The surface this binder covers is a shallow-chemistry mix of greasy and charged groups, built from helices and the loops beside them: methionine, leucine and proline side chains, stretches of loop backbone, and several arginine, lysine and glutamate residues. It belongs to an Fe-S metabolism associated domain-containing protein from Gemmatimonadota, and the binder is a helical miniprotein of 87 residues. All structures and outcomes here are computed predictions, and none comes from an experiment.

Target sequence: MSDPSDLPPTLARTLRQFRLLGREDKMQALLAWSKKLEPLPERFATLDRAAFTVPECQTRVDIFPERQADGTMHFYADVNARQSPTVAAVLAITFAAVNDQPPSVTLALPSDYVRLLMTDIGLGAREAGLAAMVARLKRFATDPTPAAVSPPSP

Starting binder: SLKELLEAVEDTILYVGLLMELAESVVMLKPELVRENPELNALVKEFDKYLKKHNKAVAKNDYEKIFKYGDKIYKAYLKMMRVVDAN

Binder helix 1 makes most of the contacts, running from the target's K35 and R82, past M27 and L31, to the G122–R126 segment. Helix 4 meets the target's R23 and E24. Mutations are always in the binder, and each variant is built on the best design so far.

M20R replaces a methionine that only grazes the target's Q83. The variant ranks higher than the start, and the mutation is kept. The arginine hydrogen-bonds to the Q83 backbone; elsewhere, binder S25 gains a bond to the target's A125 backbone and binder E24 loses its salt bridge to R126. A long polar side chain may suit this edge, though the new bond need not be the cause.

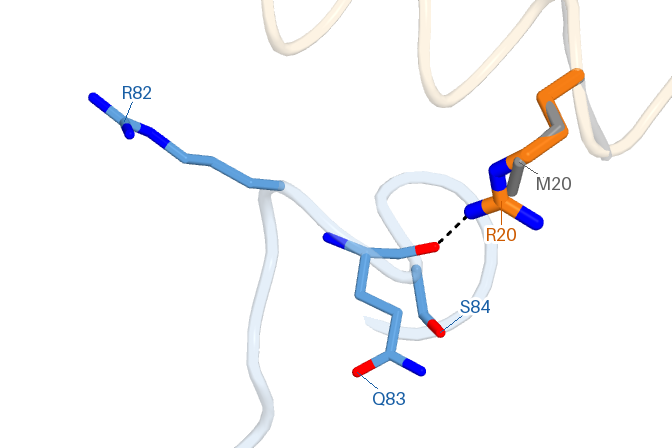
M20R beside target R82, Q83 and S84, with the old side chain gray, the new one orange and target residues blue. Here and below, any dashes link polar atoms that lie close in one sampled model; a bond that most other predictions lack is treated as absent in the text.

L78K+M81R changes helix 4, where L78 has no lasting contact and M81 rests on the target's R23. Predicted binding is stronger, and both mutations carry forward. K78 just reaches the target's E24, while R81 stays against R23 despite their like charges. Added positive charge near that glutamate may help, but neither mutation can be credited alone.

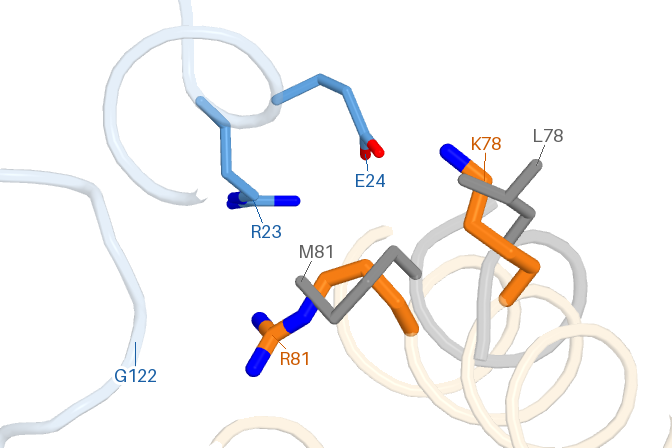
L78K+M81R with target R23, E24 and G122.

In L18V+S25L, the leucine being replaced lies on the target's M27 and L31, and the serine touches L123 and bonds to the A125 backbone. The pair ranks far lower. No reliable pose emerges, so there are no new contacts to read. Reduced hydrophobic packing or the missing hydroxyl could be responsible.

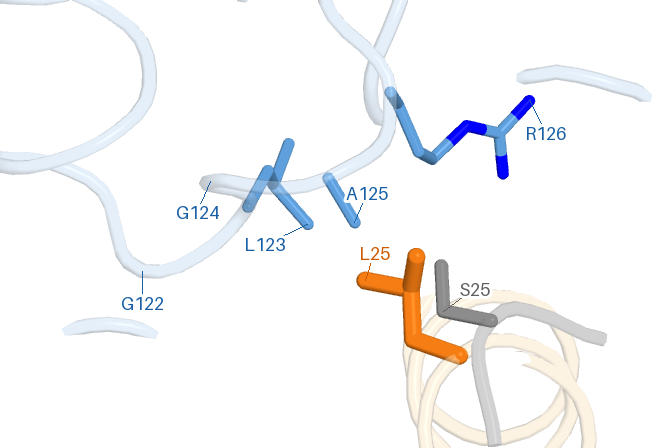
S25L with the target segment from G122 to R126.

L29Y swaps a leucine lying against the target's G124 and A125. Predicted affinity is lower. The tyrosine keeps those contacts and bonds to the A125 backbone, but binder S25 loses its own bond there, which may be a poor exchange.

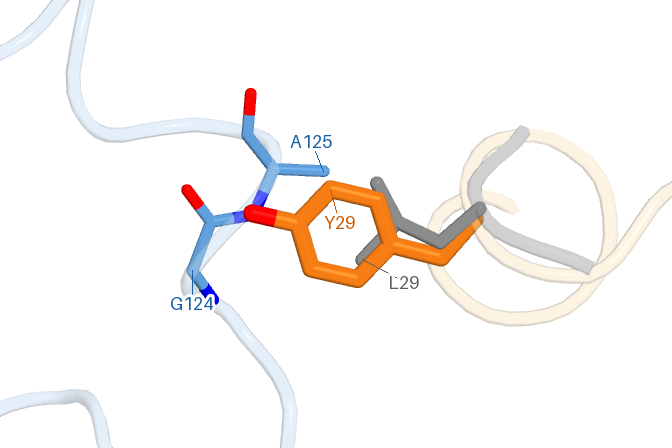
L29Y next to target G124 and A125.

R20Q puts glutamine in place of the arginine bonded to the target's Q83 backbone. This ranks lower than the best design so far. The glutamine finds no stable partner, and binder E21 loses a hydrogen bond to the target's S84. Perhaps this position prefers a larger side chain.

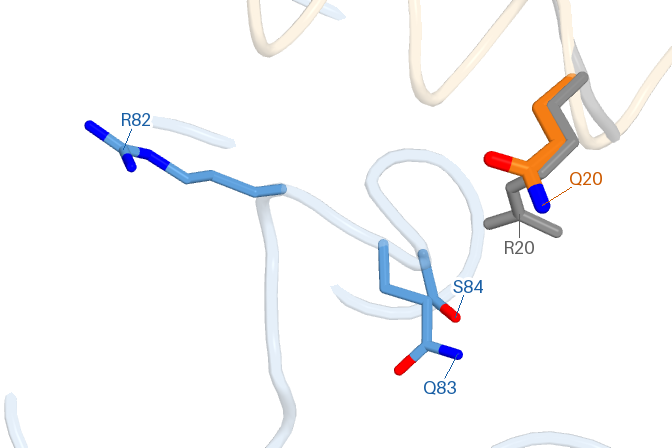
R20Q near target R82, Q83 and S84.

L22Y alters a leucine nestled among the target's M27, I121, G122 and L123. The variant ranks higher and becomes the best design so far. The tyrosine itself touches only G122, so its own contacts do not explain the gain. Binder L14 now reaches the target's L31, and binder L18 reaches L30 and P85, suggesting that the helix settles better onto the hydrophobic patch.

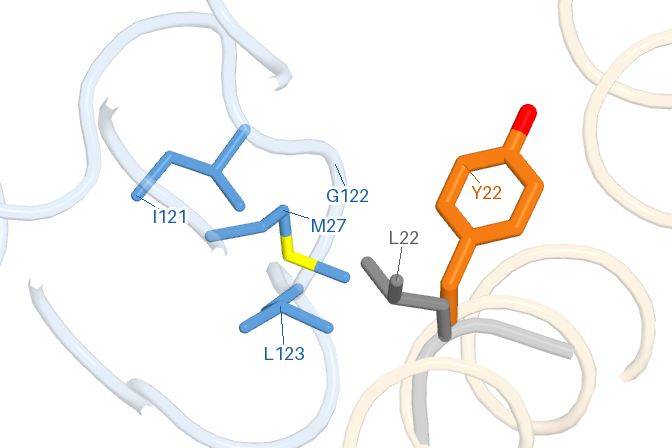
L22Y with target M27, I121, G122 and L123.

Y15W+S25E replaces a tyrosine that bonds to the target's E24 and covers M27 and L31, together with the serine at the target's L123 and A125. Predicted binding weakens. Tryptophan adds contact with Q28 but gives up the E24 bond. The glutamate bonds to the backbone from L123 to R126, while binder Y22 and L29 lose touch with G122 and G124, respectively. These losses may outweigh the new bonds, though either mutation could be the cause.

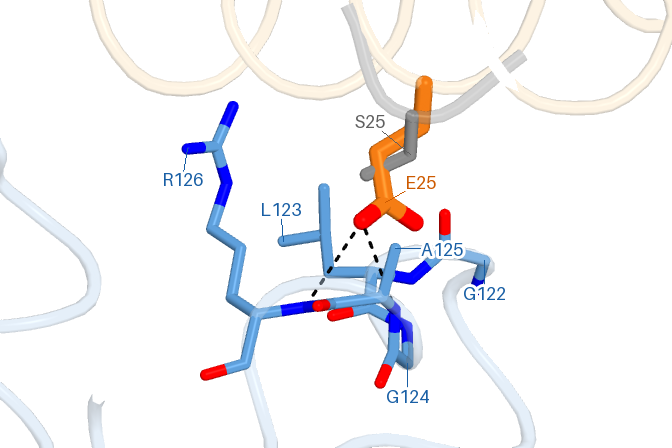
S25E alongside target residues G122 to R126.

L18F enlarges the leucine that sits on the target's M27, L30, L31 and P85. The ranking is about unchanged, and leucine stays. Phenylalanine holds the same contacts and adds T86, so the patch seems to have room for a ring without rewarding it.

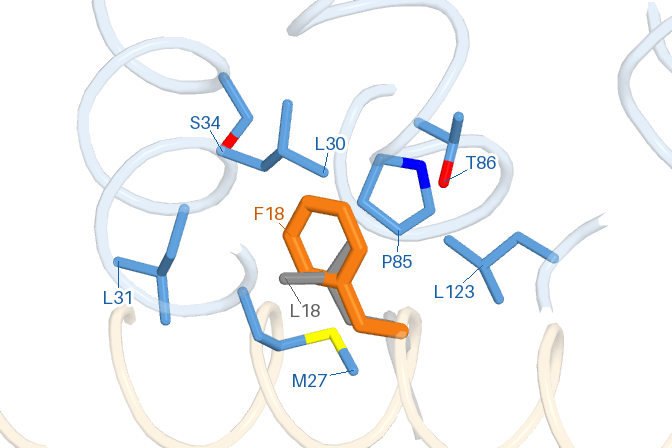
L18F among target M27, L30, L31, P85 and T86.

I13S changes an isoleucine leaning on the target's R82. The result is lower predicted affinity. Serine still touches R82, but probably covers less of the arginine's nonpolar stem, and it is also a poorer helix former.

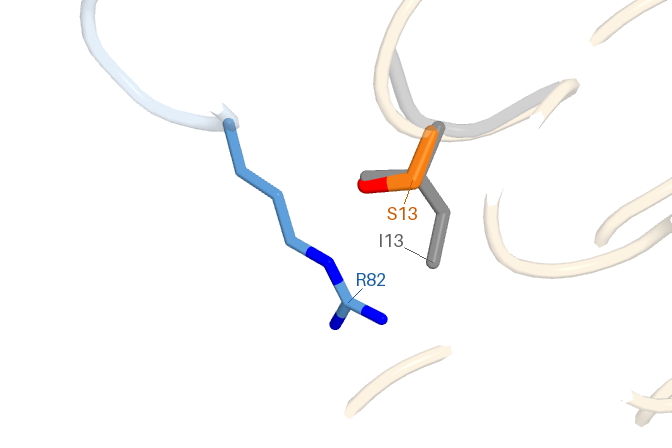
I13S beside target R82.

L18S puts serine where leucine meets the target's M27, L30, L31 and P85. Predicted binding is far weaker. Of those contacts only M27 survives, and binder L14 also comes away from L31 and A81. Given that phenylalanine is tolerated, the likely requirement here is hydrophobic bulk.

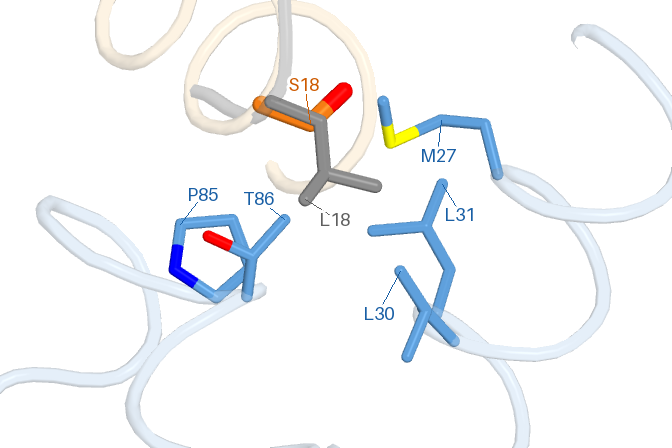
L18S with target M27, L30, L31, P85 and T86.

R20Y exchanges the arginine that bonds to the target's Q83 backbone and lies near the like-charged R126. It ranks about level, so arginine is retained. Tyrosine makes no persistent contact, which argues that the Q83 bond is dispensable. Relief of charge repulsion might compensate, but glutamine would offer that too; the contacts do not explain the difference.

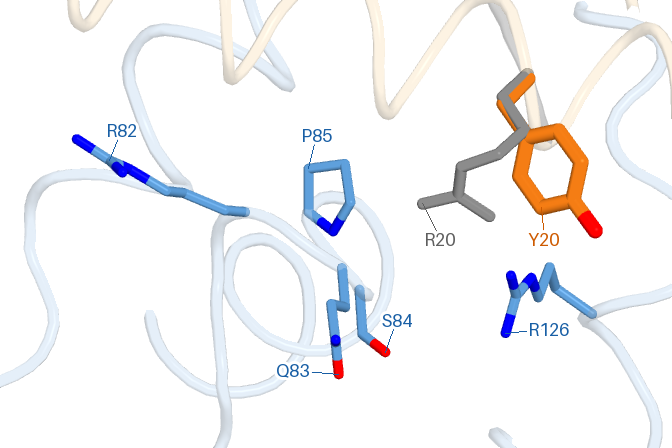
R20Y with target R82 to P85 and R126.

G17S adds a side chain to a glycine that brushes the target's R82 and P85. The variant ranks lower. Serine bonds to the R82 backbone and presses on P85, while binder L18 loses the target's L31. Even a small side chain may hold the helix off the surface here.

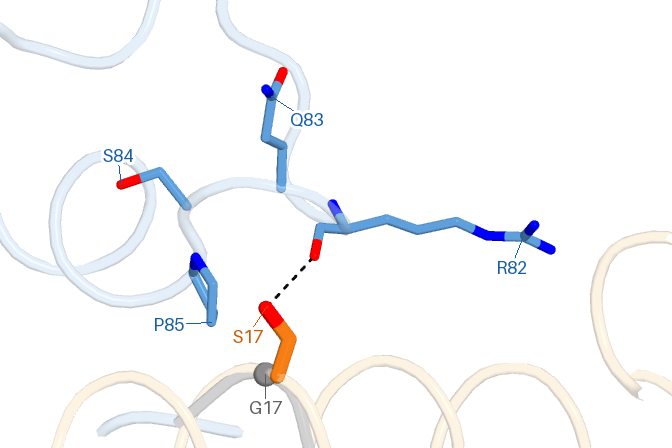
G17S facing target R82, Q83, S84 and P85.

E10A replaces the glutamate that forms a salt bridge with the target's R82. Predicted affinity is much lower. Alanine makes no lasting contact and the other contacts hold, which points to the charge pair itself as important.

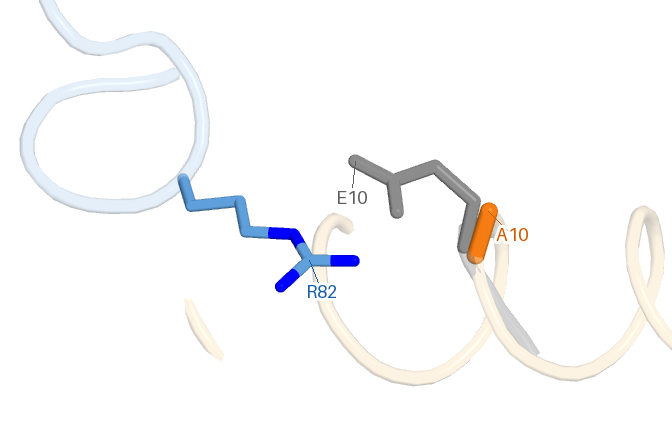
E10A near target R82.

E10Q+S25H changes that same partner of the target's R82, along with the serine that touches L123 and bonds to A125. It ranks far below the best design so far. Glutamine merely skims the target's K35, histidine lies against R126, and binder E21 loses its salt bridge to R126. Losing the pairing at both arginines is a plausible cause, though the mutations' shares cannot be separated.

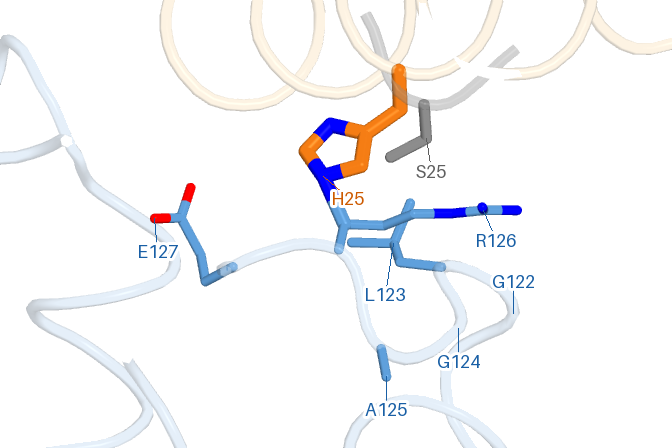
S25H with the target stretch from G122 to E127.

M28W substitutes tryptophan for a methionine resting on the target's A125. Predicted binding is essentially the same, and methionine remains. The ring also touches only A125, so its extra surface apparently goes unused.

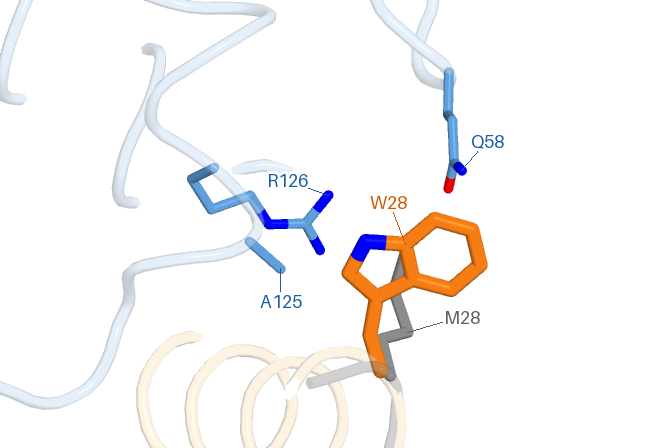
M28W with target Q58, A125 and R126.

D11L replaces the aspartate paired with the target's K35. This one ranks lower. Leucine lies against L31 and K35, but that nonpolar contact seems not to repay the lost salt bridge.

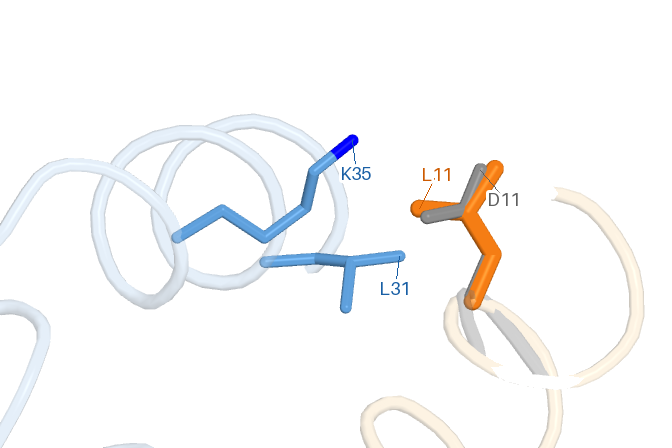
D11L beside target L31 and K35.

L14Q changes a leucine set among the target's L31, K35, A81 and R82. Predicted affinity falls steeply. Glutamine keeps A81 and R82 and hydrogen-bonds to S34, but loses L31 and K35. Burying an amide here probably costs more than the bond returns.

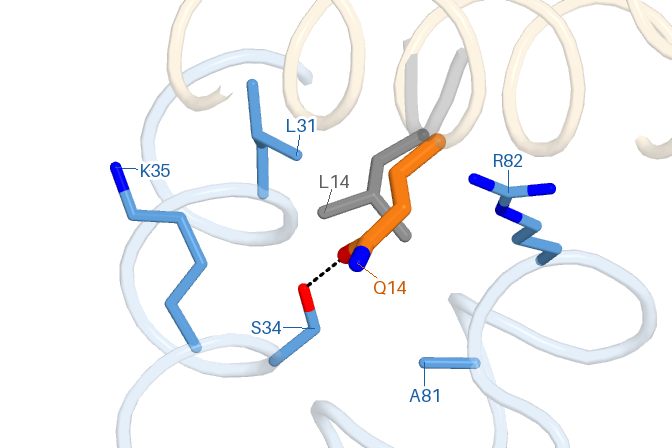
L14Q among target L31, S34, K35, A81 and R82.

The best design overall is M20R+L22Y+L78K+M81R. It ranks far higher than the start, and its interface is predicted with confidence.

Final binder: SLKELLEAVEDTILYVGLLREYAESVVMLKPELVRENPELNALVKEFDKYLKKHNKAVAKNDYEKIFKYGDKIYKAYKKMRRVVDAN

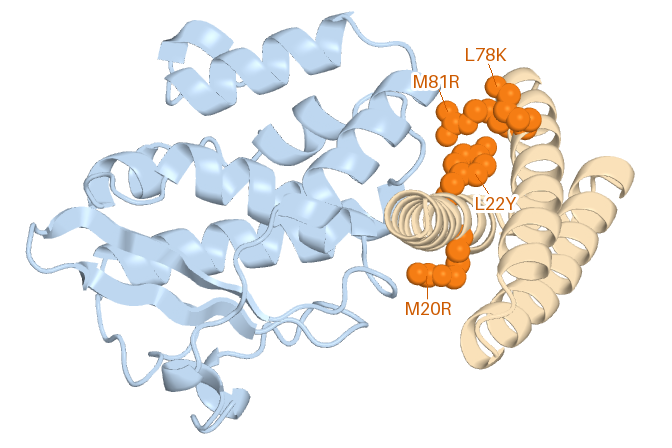
The whole final complex, with the target pale blue, the binder pale orange and side chains that differ from the start as orange spheres.

For this target, the predictions favor a helix with substantial hydrophobic side chains at binder positions 14 and 18, covering the target's M27, L30, L31 and P85. Leucine serves at both and phenylalanine is tolerated at 18, whereas the polar replacements cost heavily. Around this center they favor acidic E10 and D11 opposite the target's R82 and K35, isoleucine at 13 and glycine at 17. Binder E21, never varied, bonds to the target's T86 and R126.

Toward the edges, the preferred binder has tyrosine at 22, arginine or tyrosine at 20, leucine over tyrosine at 29, and K78 together with R81, while extra bulk at 28 brings nothing. Y15 and a small serine at 25 are reasonable to keep, although both change only in paired mutations. The main thing to avoid is giving up hydrophobic packing at the center or the salt bridges at 10 and 11, even for a new hydrogen bond or nonpolar contact.